The starting design was a 116-residue nanobody (VHH) modeled against a DUF1330 domain-containing protein from Roseivirga. All complexes described here were models, and all binding outcomes were predictions drawn from them, not measurements.

Target sequence: MHINPTPEQQQQFMKMPDLGPVFMINMLKFKTDGLAKYQAYMKAVAPLIAEVGAELVWSGQPLSILIGPTDETLWDAVLIVKYPNKMALAQLGGHPDYPGHLRTDALVDSRLIATTELSLL

Starting binder sequence: QVQLQESGGGLVQAGGSLRLSCAASGNSVSDMAMGWYRQAPGKEREFVAGIYRLVSGEADSVKGRFTISRDNAKNTVYLQMNSLKPEDTAVYYCAAVPDDDYDEYWGQGTQVTVSS

Structure prediction before any mutation:
């Protein structure tokens, strides 16, 4: 059960060099009524996302685990949110009006992975 | 413990080039986020360039002129500085953040002086 970052994870992220825009990969496992609660969270956080220059670039519902451990459970939703830099993410997470309790109330588990662009082509 | 030693600083004319080296010991540069920072007298230390795993980047103020690179065999990170300007004059520091250690490690710095 992982919903919020640890202080150590936050410190490690903030110490990384600024390598450009940050794409946050969210994997979410909802409580029984969690989709509606997460949608309420998204409505509440949307003005703050816009304020820091971030953008929901994609969201999807997993269909199946095509490759992976046979005992792994399927996530309920996957989101990608783009931040212009890591400071924009810190500004959002540290905002006094950030509605973190709405997110916590929606979820039984989550993963949040910070990425930057990688050219493969 | 990670130890970092910068070298390659010196006096150079404006428009010239210089390559800084950061030799690391105690961990592989491939297992750390590595960065170059600089501090001019009376100013705060500022980010110059960074490299981590598959990605590198330079600050906007030096983009197109400075390039960070890594040589895993020599366990060394470089900063190639081209088209140098007097405003690039500073002490340049190498820093490392290991994957498995949440501490931040710094070298002693190397002076770069760009004359007009």

Residues are numbered sequentially along each chain, not by an antibody scheme. The binder's A33 (CDR1) lay against target loop residues M16 and P17, with framework F47 also on P17. In CDR2, Y52 met target M16, L54 met L118, and V55 met L19, T116 and L118. CDR3 faced a target helix, where V97 rested on K15 and Y102 contacted E8 and Q12 while hydrogen-bonding to K15 through its backbone.

## Variant 1

Bearing the G50N, V97A, Y102F and D103K substitutions, the binder was predicted to bind far less strongly. No reliable pose emerged, and the starting design remained the working design. V97A shortened a side chain resting on target K15, D103K put a positive charge near that lysine, and G50N added bulk beside target P17 and L19. Their effects could not be separated.

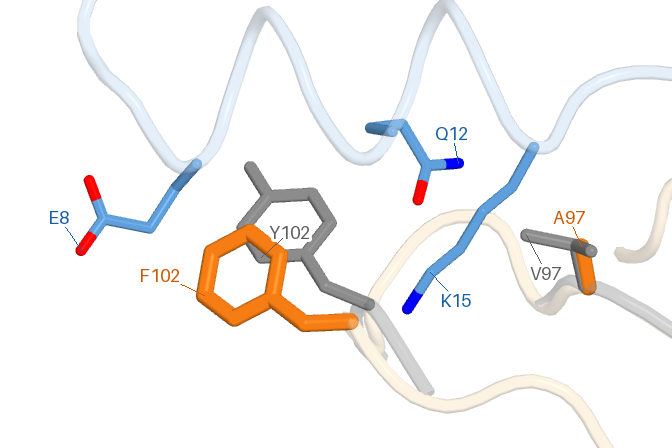
Y102F and V97A overlaid on the earlier pose near target E8, Q12 and K15, with old side chains gray, new ones orange and target residues blue. These views use one predicted model apiece and draw its polar contacts as dashes; the description keeps to bonds found in a majority of the models.

## Variant 2

The CDR3 substitution Y102Q left predicted binding about as it was, and was not adopted. Glutamine lost the tyrosine's contact with target Q12 but kept the contact with E8 and the backbone hydrogen bond to K15. The aromatic ring therefore appeared dispensable.

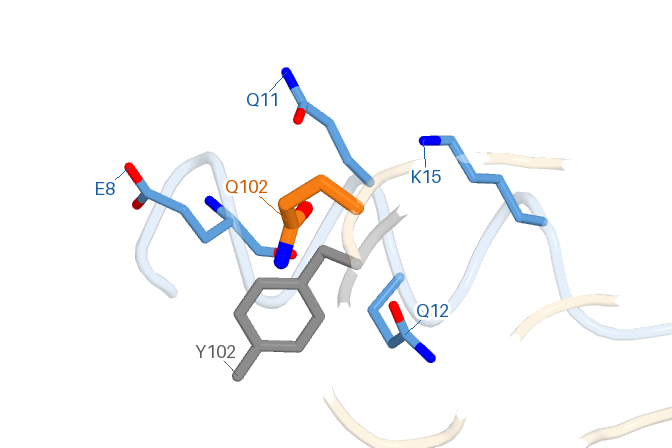
Y102Q beside target E8, Q11, Q12 and K15.

## Variant 3

Swapping in S28T, A33T, V97H and Y102F gave a much weaker predicted binder, with no dependable pose. The binder's S28 had made no lasting contact, whereas A33 and V97 had sat directly against the target's K15–P17 stretch. Larger, more polar residues may have fitted poorly there, although neither was tested alone.

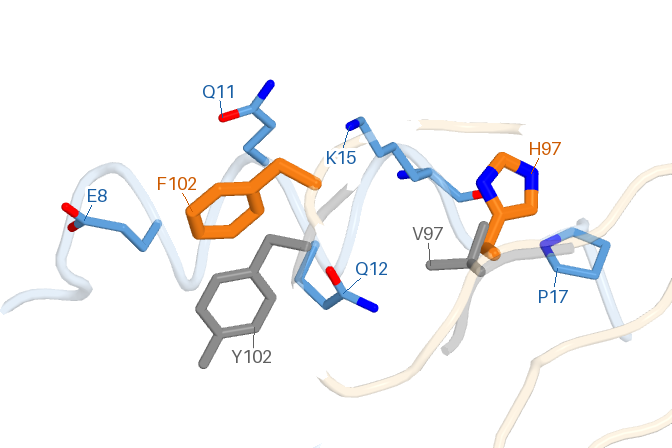
Y102F and V97H with target E8, Q11, Q12, K15 and P17.

## Variant 4

The effect of G57R in CDR2 was a large rise in predicted affinity, and this variant became the working design. Glycine had only grazed target L19. Arginine lay along D18 and L19, formed a salt bridge with D18 and hydrogen-bonded to its backbone. Its long stem and charged tip seemed well matched to an acidic residue with a nonpolar neighbor.

Elsewhere, the binder's V55 lost contact with L19, V97 gained M16, and the backbones of P98 and D99 formed hydrogen bonds to target Q12.

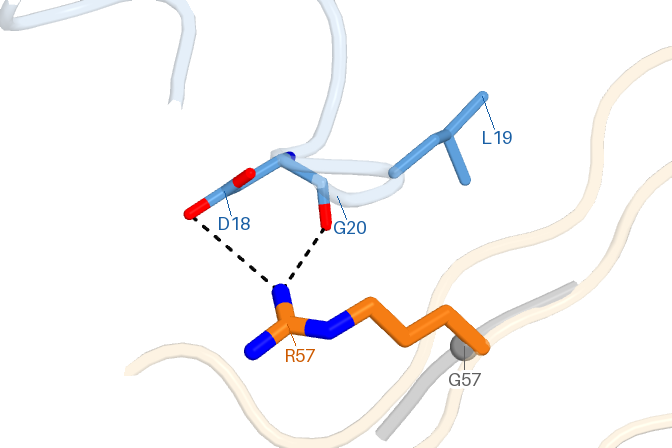
G57R beside target D18, L19 and G20.

## Variant 5

With A33V, D99E, Y102R and E104K, the binder was expected to bind far more weakly than the working design, and it could not be placed reliably. A33V enlarged the side chain facing target M16 and P17, while E104K reversed a charge lying against target K15. Crowding and repulsion were both plausible.

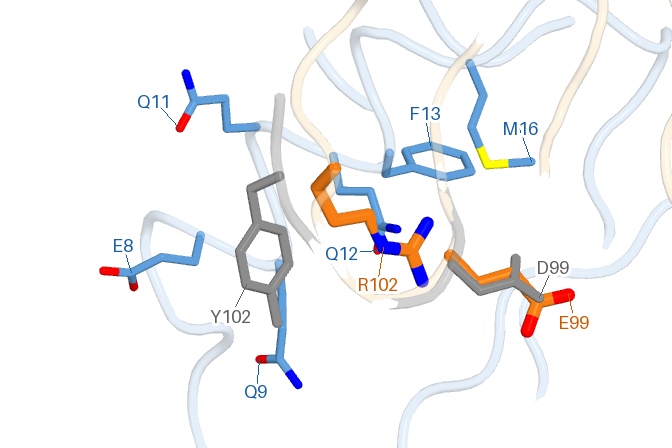
Y102R and D99E overlaid on the earlier pose, with target E8, Q9, Q11, Q12, F13 and M16.

## Variant 6

In CDR1, A33V alone greatly weakened predicted binding and left no credible pose. Alanine's methyl group had fitted against target M16 and P17, and branched valine probably needed more room than was available. This substitution could by itself have accounted for variant 5, and a tight fit was also consistent with the A33T-containing variant 3.

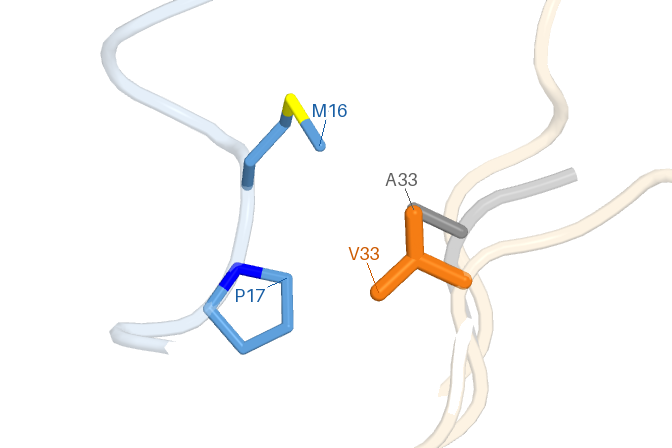
A33V against target M16 and P17.

## Variant 7

Introducing G50R, Y52G, L54Y and Y102G produced a far weaker binder in the model, without a settled pose. The new glycines removed side chains that had covered target M16 and L19 (Y52) and E8 and Q12 (Y102). The other substitutions added bulk near P17 and L118. Lost packing or crowding could have been responsible.

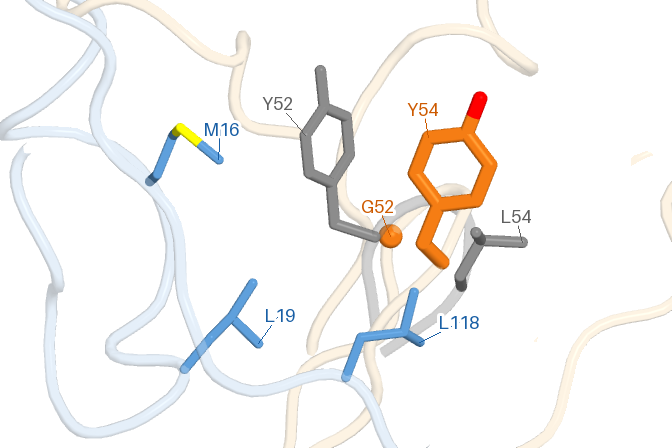
L54Y and Y52G overlaid on the earlier pose, with target M16, L19 and L118.

## Variant 8

Together, Y52R, V97I, D99Y and D101E sharply lowered predicted affinity, and no trustworthy complex was obtained. Y52R replaced an aromatic ring with a charged group against the target's nonpolar M16 and L19, a likely mismatch. V97I added bulk at K15 and M16, and the other two altered residues near Q12. No single cause was isolated.

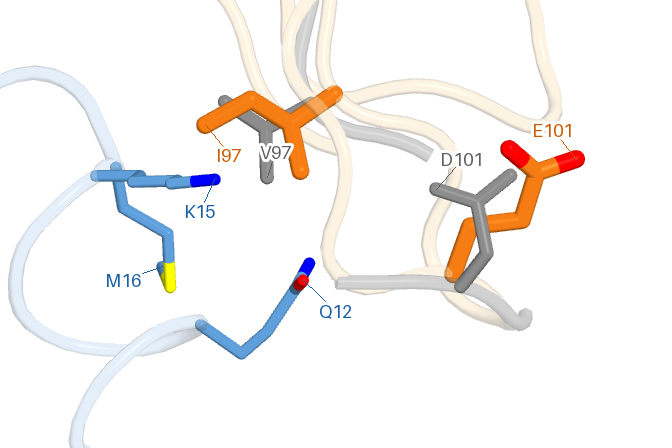
V97I and D101E with target Q12, K15 and M16.

## Variant 9

Carrying D31S, M34I, Y102Q and D103F, the binder was predicted to bind more strongly, and it became the working design with all four retained. The contacts did not explain the gain. Binder position 31 still made no lasting contact, and positions 34 and 103 still only brushed target P17 and K15, respectively. Q102 behaved as in variant 2, where it had been neutral, which pointed to the other substitutions or to the combination.

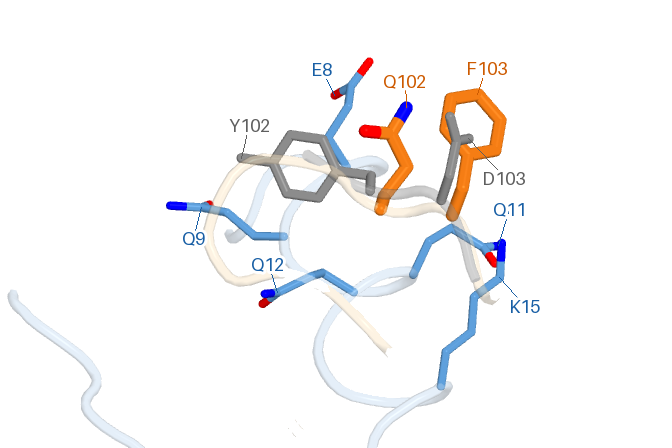
Y102Q and D103F with target E8, Q9, Q11, Q12 and K15.

## Variant 10

The CDR1 and CDR3 substitutions A33N, G35N, D101R and F103R greatly weakened computed binding, leaving the pose undetermined. The asparagines put larger, polar groups beside target P17, including at position 33, where valine had already been poorly tolerated. The arginines added positive charge near target Q12 and K15. Either pair may have contributed.

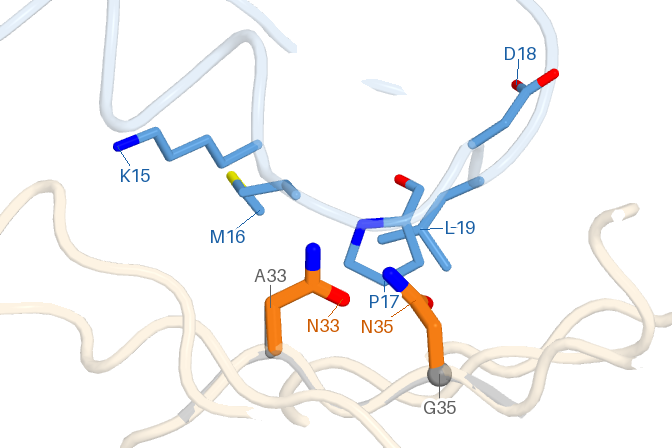
A33N and G35N overlaid on the earlier pose, with target K15, M16, P17, D18 and L19.

## Variant 11

Exchanging in Y52F, L54I, V55L and F103V gave a much weaker predicted binder that lacked a reliable pose. The CDR2 substitutions were conservative, removing a hydroxyl from the ring on target M16 and L19 and reshaping the side chains on L118 and T116. Hydrophobicity alone may thus have been insufficient there, although a contribution from F103V could not be excluded.

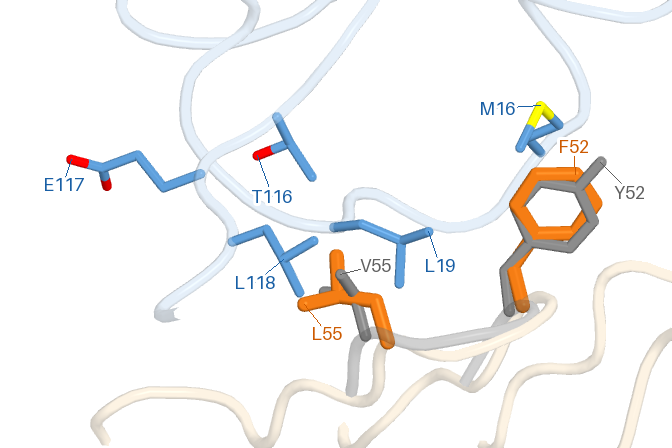
V55L and Y52F with target M16, L19, T116, E117 and L118.

## Variant 12

What D99K did to the binder was to lower its predicted affinity, so it was not kept. The backbone hydrogen bond to target Q12 survived, leaving no contact change to explain the loss. Reversing the charge may have been unfavorable in a loop close to target K15, or may have altered the loop's preferred shape.

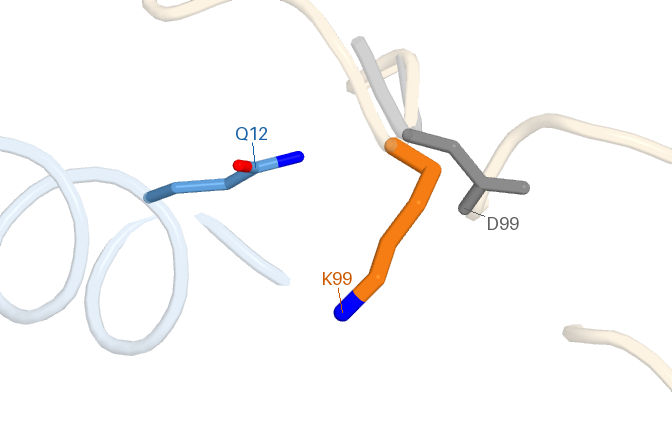
D99K beside target Q12.

## Variant 13

Bearing G50V, Y52M, L54W and V97W, the binder was predicted to bind far less strongly, and no convincing pose was found. Tryptophans replaced much smaller side chains against target L118 and against K15 and M16, valine added bulk near P17, and the ring at binder position 52 was lost. Overfilling was a plausible cause, but could not be traced to one site.

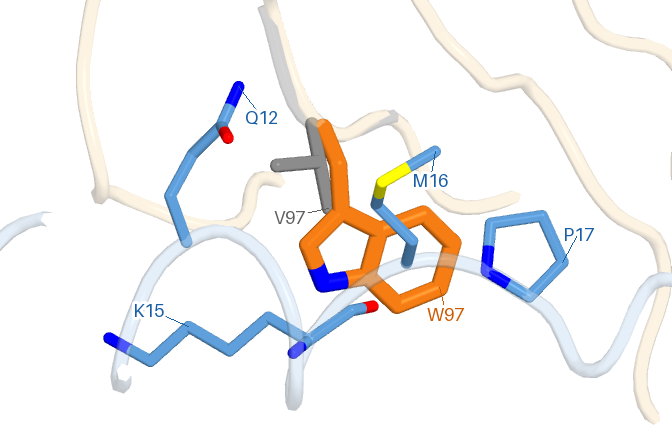
V97W overlaid on the earlier pose, with target Q12, K15, M16 and P17.

## Variant 14

The single CDR2 substitution G50R severely weakened predicted binding, and the model gave no dependable placement. Glycine had made only glancing contact with target P17 and L19, but its value may have lain in leaving room for that loop. Variants 1, 7 and 13, which also enlarged this position, were consistent with that reading.

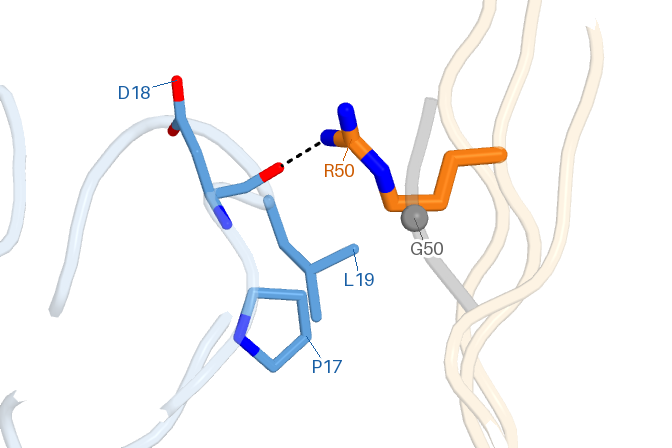
G50R near target P17, D18 and L19.

## Variant 15

Swapping in R57L yielded a far weaker predicted binder. Leucine still contacted target L19 but lost the arginine's packing, salt bridge and hydrogen bond with D18. Together with variant 4, this suggested that the benefit of R57 came mainly from engaging D18.

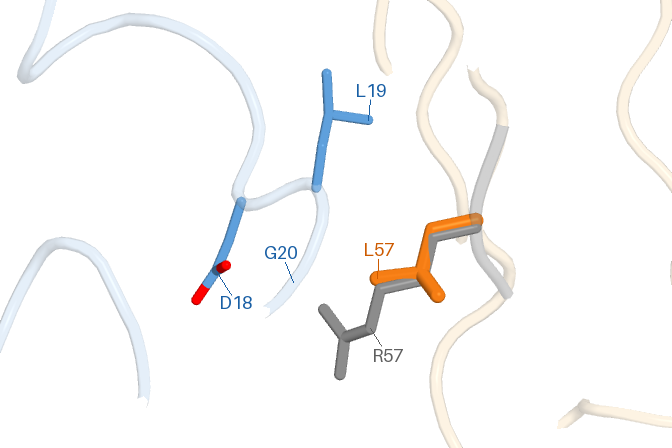
R57L beside target D18, L19 and G20.

## Variant 16

The effect of E104Y in CDR3 was a large fall in predicted affinity. Tyrosine kept the glutamate's contact with target K15 and added a hydrogen bond to the K15 backbone, so the contacts alone did not explain the result. Losing a negative charge beside the lysine, or accommodating a bulky ring, may have outweighed the new bond.

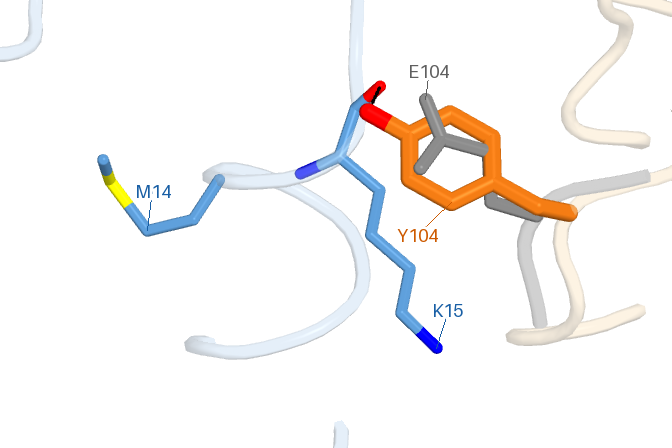
E104Y beside target M14 and K15.

## Final design and target preferences

The best design overall was variant 9, which carried D31S, M34I, G57R, Y102Q and D103F. It was predicted to bind far more strongly than the starting design, and its interface was modeled with confidence.

Final binder sequence: QVQLQESGGGLVQAGGSLRLSCAASGNSVSSMAIGWYRQAPGKEREFVAGIYRLVSREADSVKGRFTISRDNAKNTVYLQMNSLKPEDTAVYYCAAVPDDDQFEYWGQGTQVTVSS

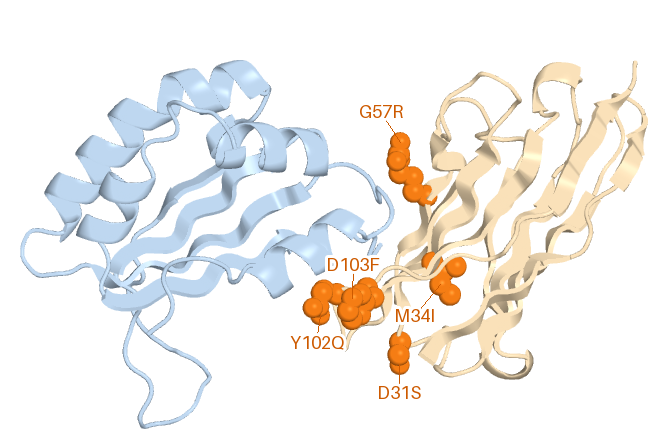
The final complex, with the target pale blue, the binder pale orange and side chains that differ from the start shown as orange spheres.

The predictions favored a binder that fitted closely around the target's M16–L19 loop. The clearest gain came from R57, whose long, positively charged side chain engaged target D18 as neither glycine nor leucine did. Very small residues were preferred at binder positions 33 and 50, next to P17. Nonpolar packing came from F47 on target P17, Y52 on M16 and L19, L54 on L118, V55 on T116, and V97 on K15 and M16, although none of these was varied alone.

Along the target helix, the binder's P98, D99 and Q102 supplied backbone hydrogen bonds to Q12 and K15. Position 102 accepted tyrosine or glutamine, whereas the original acidic residues were favored at 99 and 104. The predictions argued against adding bulk at 33 or 50, replacing R57 with a purely nonpolar residue, reversing the charge at 99, or trading E104 for an aromatic ring.